# An antibody Fv against a YqcC-like protein

The target was a YqcC-like domain-containing protein from Gammaproteobacteria.

Target sequence: MSTKHQQLPLLLNALTTALRASNLWQIEQPSTSALASRQPFCIDTLSFAQWLQFIFIEKMQEMLKKNLALPTQISLCPMAEEAFKEKGNTAAELINVIADIDELLSGKREQHLYVR

Starting Fv, numbered sequentially along each chain (H: marks heavy-chain residues, L: light-chain residues, and target residues have no prefix): VH: QVQLVQSGAEVKKPGASVKVSCKASGYTSTLSRVSWVRQAPGQGIEWMGWIRPYSGNTNYAQKVQGRVTMTTDRSTSTAYMDLRSLRSDDTAVYYCARPGSKHEGGPFPGFGMGVWGQGTTVTVSS VL: DVVMTQSPLSLPVTLGQPASISCRSSQSLEIWVGITGLNWFQQRPGQSPRRLIYKASDRDSGVPDRFSGSGSGTDFTLKISRVEAEDVGFYYCMQTGEDPYTFGGGTKVEIK

Predicted starting complex, target first:
Amino acid sequence: MSTKHQQLPLLLNALTTALRASNLWQIEQPSTSALASRQPFCIDTLSFAQWLQFIFIEKMQEMLKKNLALPTQISLCPMAEEAFKEKGNTAAELINVIADIDELLSGKREQHLYVR
Amino acid sequence: QVQLVQSGAEVKKPGASVKVSCKASGYTSTLSRVSWVRQAPGQGIEWMGWIRPYSGNTNYAQKVQGRVTMTTDRSTSTAYMDLRSLRSDDTAVYYCARPGSKHEGGPFPGFGMGVWGQGTTVTVSS
Amino acid sequence: DVVMTQSPLSLPVTLGQPASISCRSSQSLEIWVGITGLNWFQQRPGQSPRRLIYKASDRDSGVPDRFSGSGSGTDFTLKISRVEAEDVGFYYCMQTGEDPYTFGGGTKVEIK
Repeated sequence: MSTKHQQLPLLLNALTTALRASNLWQIEQPSTSALASRQPFCIDTLSFAQWLQFIFIEKMQEMLKKNLALPTQISLCPMAEEAFKEKGNTAAELINVIADIDELLSGKREQHLYVR
Repeated sequence: QVQLVQSGAEVKKPGASVKVSCKASGYTSTLSRVSWVRQAPGQGIEWMGWIRPYSGNTNYAQKVQGRVTMTTDRSTSTAYMDLRSLRSDDTAVYYCARPGSKHEGGPFPGFGMGVWGQGTTVTVSS
Repeated sequence: DVVMTQSPLSLPVTLGQPASISCRSSQSLEIWVGITGLNWFQQRPGQSPRRLIYKASDRDSGVPDRFSGSGSGTDFTLKISRVEAEDVGFYYCMQTGEDPYTFGGGTKVEIK
């Protein structure tokens, strides 16, 4: 069992908590057509926060449950910093958790804002 | 729609440096990687590295590590590739590549090579 | 580094006939569920490369529907259903599953 498989559940829980604390967690699921978009990351139909909640967290949890190999080429933080720039310090913990996920999965941390 | 215009052809002697520019017109995202590749005459395509303008982070191919510096100027939407200590086997056409739209930028690599510059021929000869 | 093997290296074709180019990677190119880091590029004589296909099978904007990509894992194919004179040139597969990005050796398509 890899370090990634042991630590990622903790970071996904932290991500959920940070999304809620930043008022970015929504109760209503986006439409089926929005979730089925062919554009990269559903960028034409979902906000980045919606993508994290309804696509990323769900798929990562599924991969953990099935003990599948986790992605190693990922960089969420630059997109998060752009998507949440208007939130200011309210998004600081969210940005740091996303950077922690990047570092765990890819070994790299491309964080510019709110560096701890 | 993004278009990439590179600087003109260069003829250099061994031991010199060359700095190739790549200016984007249209809109671009600082979050997307700018990739650099080269193609020697009659040869295939070789990846040289990428830079992310937002952070300045880079990753260079081992073959050119130590001799290459990639930078950006965000105010002019221009990326630069500086290759030092030139040798005859650096003779190639050098290309930059970026995403074609802001929607192509994402957390996964490979979406960032949708639009290519016209190429810059660098000839290294004595 | 991921090795990309293209075949054939040279592909003489008759106008109007199908053409097929194969690309094999030394490891799986699945980056994420539904995301395969395999791209196809066309380079016409004297021109810059142009992306035709990304995610193994998604046609880029403005690319004619006679071009199609298929495959998964380690084996990939680019097909041209009916070759036209403008399709002459080199074709490259490229993987983006990990750094460094690596290209296949190229396939020269020419009219016989």

The structures were computed, so every effect on binding described here is a prediction rather than a measurement.

## CDR-H3 and the Phe41 region

The first variant changed H:phenylalanine 108 to lysine in CDR-H3 and L:glycine 97 to aspartate in CDR-L3, and it was predicted to bind far more weakly. H:Phe108 had rested against Phe41 and Ile74, while L:Gly97 only grazed Gln73. The variant could not be placed reliably on the target. Putting a charge against hydrophobic side chains was a plausible cause, although the two changes could not be separated. The starting Fv remained the working design.

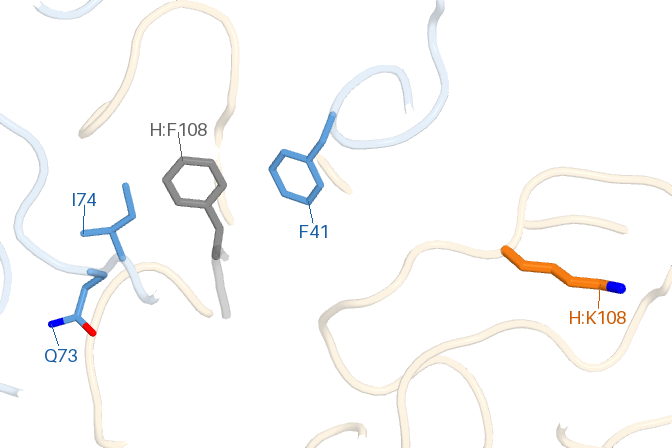
H:Phe108 to lysine near Phe41, Gln73 and Ile74, with the variant overlaid on the earlier pose, the old side chain gray, the new one orange and target residues blue. Each close-up shows one of several predicted models, with close polar atoms joined by dashes; the text goes by what most predictions agree on, which may be fewer bonds.

Changing H:phenylalanine 111 to tyrosine, further along CDR-H3, left the modelled interface about as good as before. The phenylalanine had lain against Pro40 and Phe41. Tyrosine kept only Pro40, and L:Glu98 lost its contact with Gln73. Those losses apparently cost little, but the hydroxyl brought no benefit and was not kept.

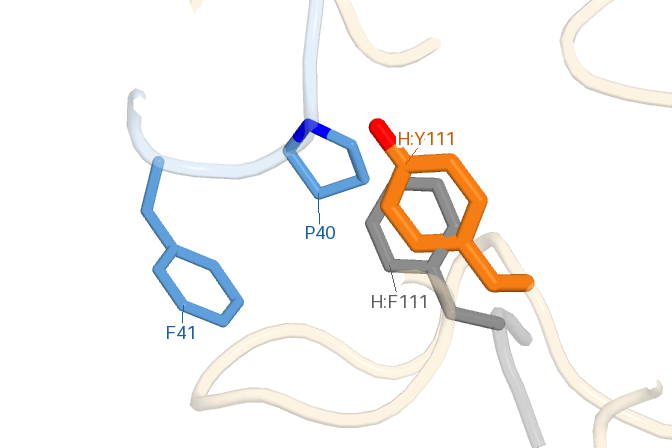
H:Phe111 to tyrosine beside Pro40 and Phe41.

## The helix at Pro78 and the Trp51 patch

With H:leucine 31 to isoleucine in CDR-H1 and H:glycine 105 to serine in CDR-H3, the modelled interface improved. Leucine had met Pro78 and Glu82 on a target helix, and isoleucine reached Met79 as well. Serine, like the glycine before it, only brushed Met79, while H:Asn57 lost a hydrogen bond to Glu110. The branched isoleucine may have fitted the helix better, though neither change was tested alone. Both entered the working design.

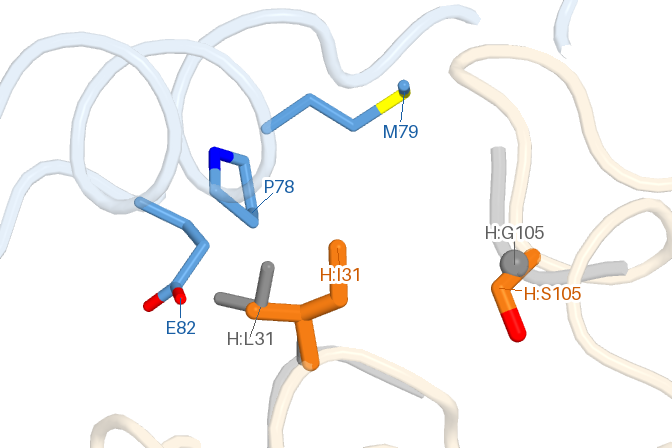
H:Leu31 to isoleucine and H:Gly105 to serine, with Pro78, Met79 and Glu82.

A variant carrying H:phenylalanine 108 to leucine was predicted to bind more weakly. In the working design the ring touched Phe41, Trp51 and Ile74, and leucine held on to Phe41 and Ile74 but fell short of Trp51. New hydrogen bonds from H:Ser55 and H:Asn57 to Glu110 did not compensate, and H:Ser55 lost contact with His112. Hydrophobicity alone seemed insufficient here, with the reach and flat face of the ring also mattering.

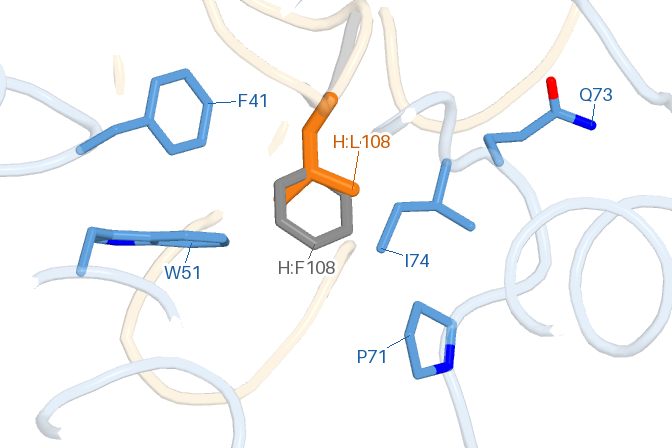
H:Phe108 to leucine among Phe41, Trp51, Pro71, Gln73 and Ile74.

When H:phenylalanine 108 to arginine was paired with L:isoleucine 35 to tyrosine in CDR-L1, the modelled interface deteriorated sharply. Both original residues had touched Phe41, with H:Phe108 also meeting Trp51 and Ile74. No dependable binding geometry emerged for the variant. As with lysine, a charge in this nonpolar patch was a likely problem, but the bulky tyrosine could also have contributed.

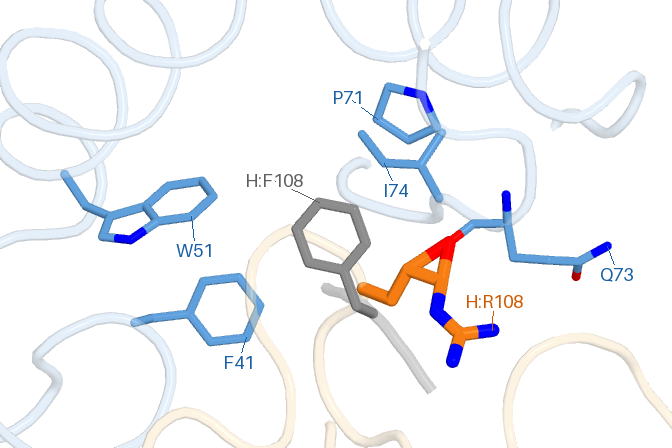
H:Phe108 to arginine, with Phe41, Trp51, Pro71, Gln73 and Ile74.

## CDR-H2 and His112

The change of H:serine 55 to glycine gave a variant predicted to bind more tightly. Serine had leaned against His112, in a loop near the target's C-terminus, whereas glycine hydrogen-bonded to it through the backbone. H:Asn57 gained its own hydrogen bond to His112 and a contact with Glu110, and farther away L:Trp32 picked up Met63. Glycine takes little room and allows backbone angles that other residues resist, which probably let CDR-H2 settle closer. This became the working design.

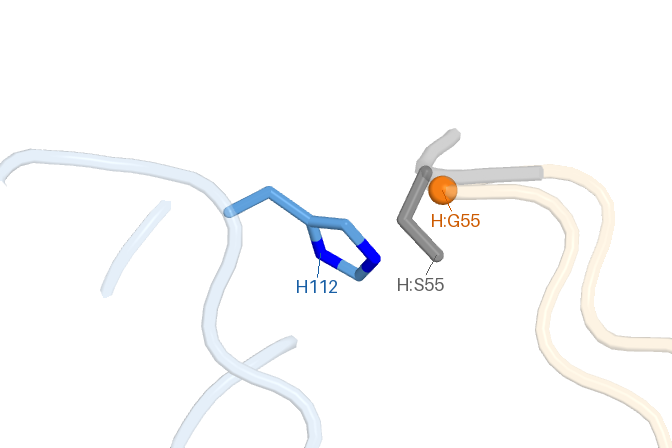
H:Ser55 to glycine next to His112.

## The rim at Ile43 and the CDR-L1 surface

Next came H:histidine 103 to phenylalanine together with H:glycine 106 to proline, both in CDR-H3, and the modelled interface deteriorated. Phenylalanine kept the histidine's contact with Ile43 and added Asp44. Glycine had skimmed Phe41 and Met79, and proline was similarly marginal, near Ser75 and Met79. Elsewhere, L:Trp32 lost Met63 and the salt bridge from L:Asp99 to Lys108 disappeared. Proline may have constrained the loop unfavorably, or a nonpolar ring may have suited Asp44 poorly, but the pair left this unresolved.

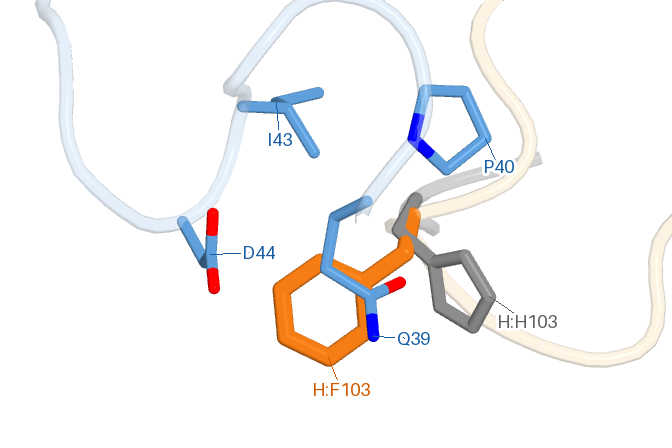
H:His103 to phenylalanine near Gln39, Pro40, Ile43 and Asp44.

Predicted binding was essentially unchanged by L:tryptophan 32 to phenylalanine combined with L:isoleucine 35 to leucine. The smaller ring retained Phe56, Lys59 and Met60 but gave up Trp51, Met63 and Pro71, while leucine took over the contact with Phe41. H:His103 gained Asp44, but the H:Gly55 hydrogen bond and the L:Asp99 salt bridge were lost. The contacts did not explain why so much could go at so little cost. Neither change was adopted from this variant.

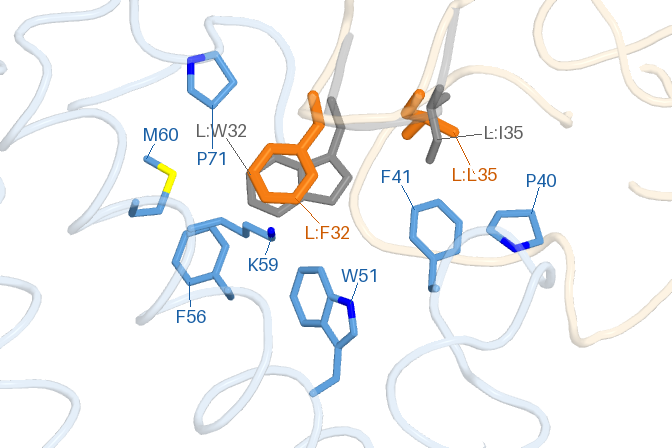
L:Trp32 to phenylalanine and L:Ile35 to leucine, with Pro40, Phe41, Trp51, Phe56, Lys59, Met60 and Pro71.

Combining H:glycine 112 to alanine in CDR-H3 with L:isoleucine 35 to leucine produced a variant predicted to bind more tightly. Neither glycine nor alanine made a consistent contact with the target, and leucine touched Phe41 as isoleucine had, so the contacts offered no explanation. Alanine might have steadied the loop, or leucine might have fitted slightly differently. With neither tested alone, the credit went to the pair, and both were carried into the working design.

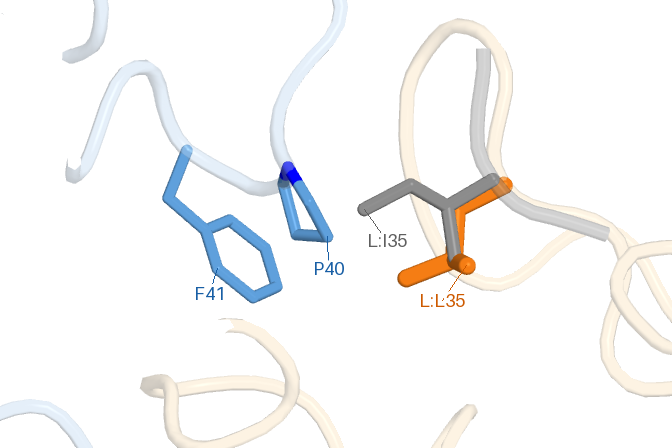
L:Ile35 to leucine beside Pro40 and Phe41.

## The tip of CDR-H3

On changing H:phenylalanine 108 to tyrosine, the modelled interface deteriorated severely. Phenylalanine had been surrounded by Phe41, Trp51, Pro71 and Ile74, of which tyrosine kept only Phe41. Its neighbors suffered too: H:Pro107 lost Trp51 and its backbone hydrogen bond to Ser75, and H:Pro109 lost Gln73. L:Trp32 gained Phe41 and Ile74 without rescuing the variant. The pocket apparently had neither room nor a polar partner for the hydroxyl, so the loop tip was displaced.

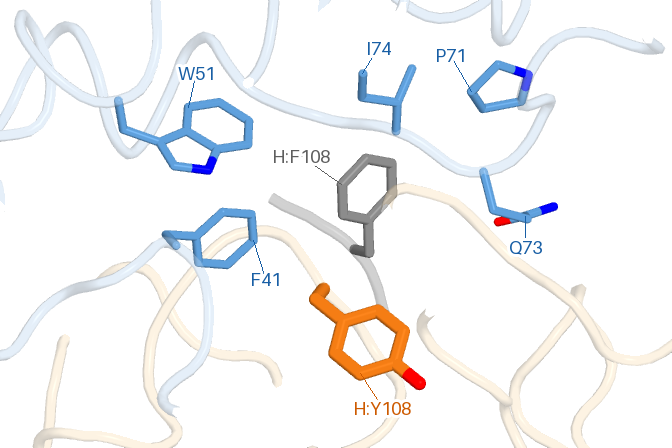
H:Phe108 to tyrosine among Phe41, Trp51, Pro71, Gln73 and Ile74.

The variant with H:phenylalanine 111 to leucine was predicted to bind about as well as the working design. Like tyrosine earlier, leucine kept Pro40 and let go of Phe41. Together these results suggested a tolerant position where the Phe41 contact was dispensable. Phenylalanine stayed.

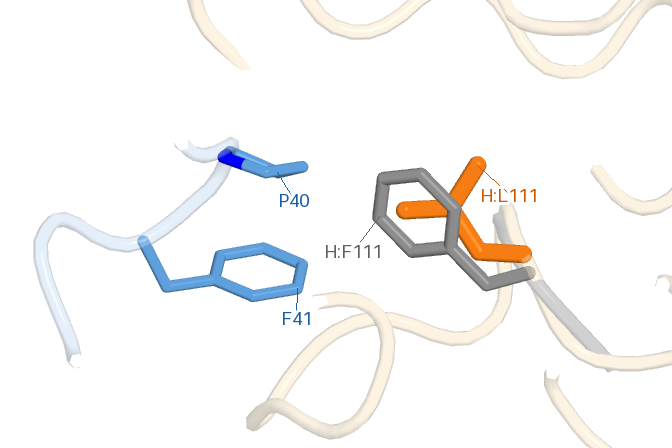
H:Phe111 to leucine beside Pro40 and Phe41.

Far weaker binding was predicted for H:proline 107 to asparagine. Proline had nestled against Phe41, Trp51 and Leu76, with its backbone hydrogen-bonded to that of Ser75. With asparagine, the complex had no trustworthy arrangement. Proline offers a nonpolar ring and a restricted backbone at once, and a more flexible, polar residue probably sacrificed both the fit and the shape of the loop.

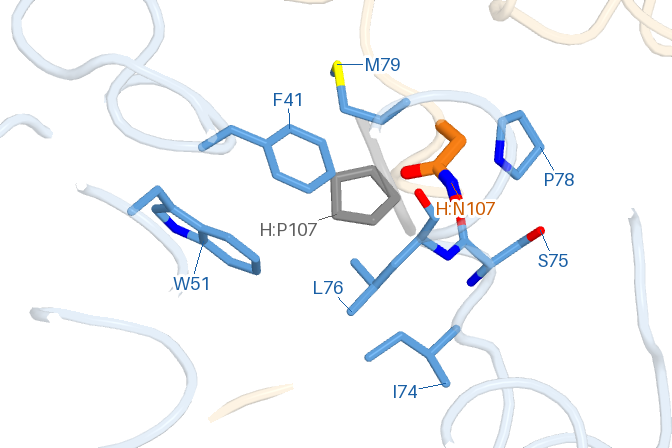
H:Pro107 to asparagine, with Phe41, Trp51, Ile74, Ser75, Leu76, Pro78 and Met79.

## The edges of the interface

Changing L:glycine 97 to arginine made no appreciable difference to predicted binding. Glycine had been only just within reach of Gln73, whereas arginine formed a hydrogen bond to Thr72. Such a bond may do little more than replace one with water, while tying down a flexible side chain. Glycine was retained.

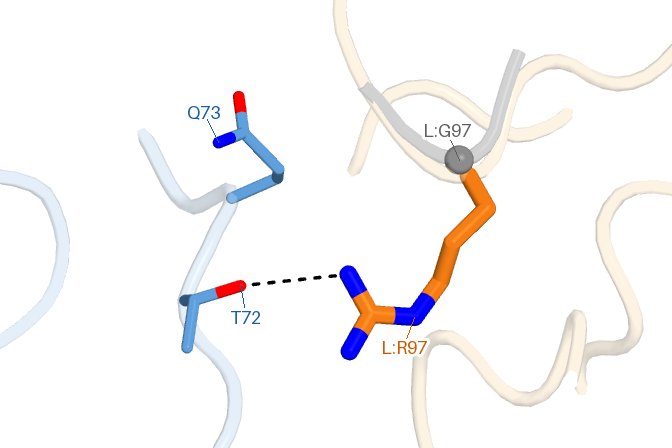
L:Gly97 to arginine near Thr72 and Gln73.

The modelled interface also held level with H:asparagine 57 to arginine in CDR-H2. Arginine preserved the contact with Glu110 but lost the hydrogen bond to His112, and H:Arg52 made additional contact with Glu110. The new positive charge formed no salt bridge, perhaps because H:Arg52 already paired with that glutamate. The working design kept asparagine.

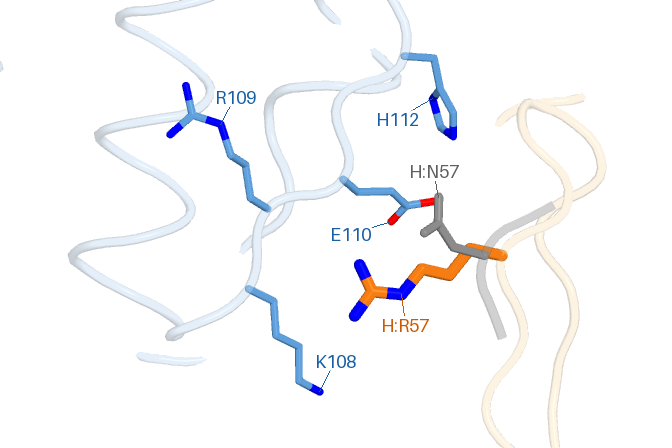
H:Asn57 to arginine near Lys108, Arg109, Glu110 and His112.

A variant with H:serine 105 to aspartate and L:leucine 35 to aspartate was predicted to bind more weakly. Position H:105 remained peripheral, going from slight contact with Phe41, Ile43 and Met79 to slight contact with Pro40 and Phe41. Leucine had sat against Phe41, but L:Asp35 left it and only approached Lys59. H:Phe108 lost Trp51, L:Trp32 lost Pro71 and H:Tyr54 lost Pro78, which a new backbone hydrogen bond from L:Val33 to Lys59 and added contact between H:Arg52 and Glu110 did not offset. Carboxylates probably suited the surroundings of Phe41 poorly, though either change could have been responsible.

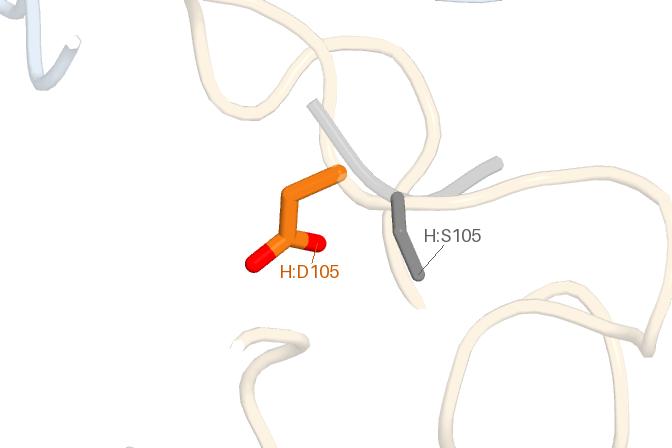
Close-up of H:Ser105 to aspartate, with no target residue near enough to be drawn.

With L:glutamate 98 to aspartate in CDR-L3, predicted binding stayed where it was. The shorter side chain turned a glancing contact with Gln73 into a hydrogen bond. As at L:97, an extra polar bond to this loop seemed to be worth little, and the change was not kept.

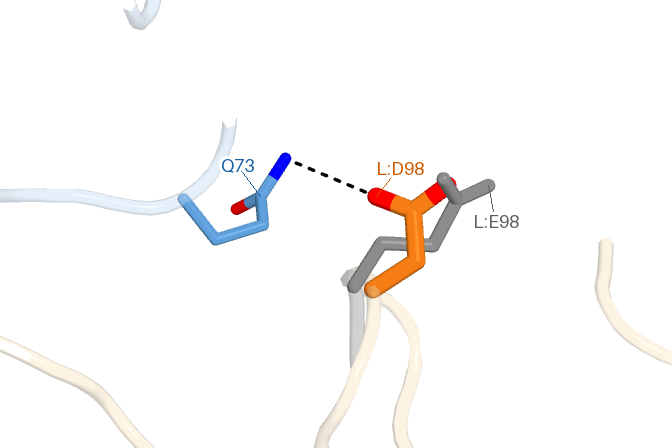
L:Glu98 to aspartate next to Gln73.

## What the target asks of a binder

The best design carried H:Ile31, H:Gly55, H:Ser105, H:Ala112 and L:Leu35. It was predicted to bind far more tightly than the starting Fv, and its interface was modelled with confidence.

Final sequence: VH: QVQLVQSGAEVKKPGASVKVSCKASGYTSTISRVSWVRQAPGQGIEWMGWIRPYGGNTNYAQKVQGRVTMTTDRSTSTAYMDLRSLRSDDTAVYYCARPGSKHESGPFPGFAMGVWGQGTTVTVSS VL: DVVMTQSPLSLPVTLGQPASISCRSSQSLEIWVGLTGLNWFQQRPGQSPRRLIYKASDRDSGVPDRFSGSGSGTDFTLKISRVEAEDVGFYYCMQTGEDPYTFGGGTKVEIK

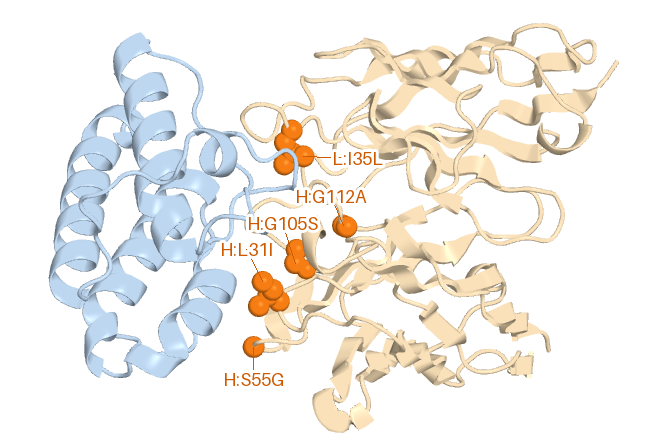
The whole final complex, with the target pale blue, the binder pale orange and the side chains that differ from the start as orange spheres.

Above all, the predictions favored a closely fitted nonpolar loop tip against Phe41, Trp51, Pro71, Ile74 and Leu76. That meant proline at H:107, with its backbone bonded to Ser75, and phenylalanine at H:108, where leucine seemed too small and tyrosine too long or too polar. Around this core, the favored design placed an aliphatic residue at L:35 against Phe41, isoleucine at H:31 against Pro78 and Met79, and an aromatic ring at L:32 across Phe56, Lys59 and Met60.

On the polar side, the models preferred glycine at H:55, close to His112. The final interface also had salt bridges from H:Arg52 to Glu110 and L:Asp99 to Lys108, and a hydrogen bond from H:Tyr54 to Glu81, although none of those binder residues was varied. Positions H:57, H:111, L:97 and L:98 tolerated the substitutions tried, and extra hydrogen bonds to Thr72 or Gln73 brought no predicted gain. The predictions argued most strongly against polar or charged side chains in the hydrophobic patch around Phe41 and Trp51, and against disturbing the CDR-H3 tip that filled it.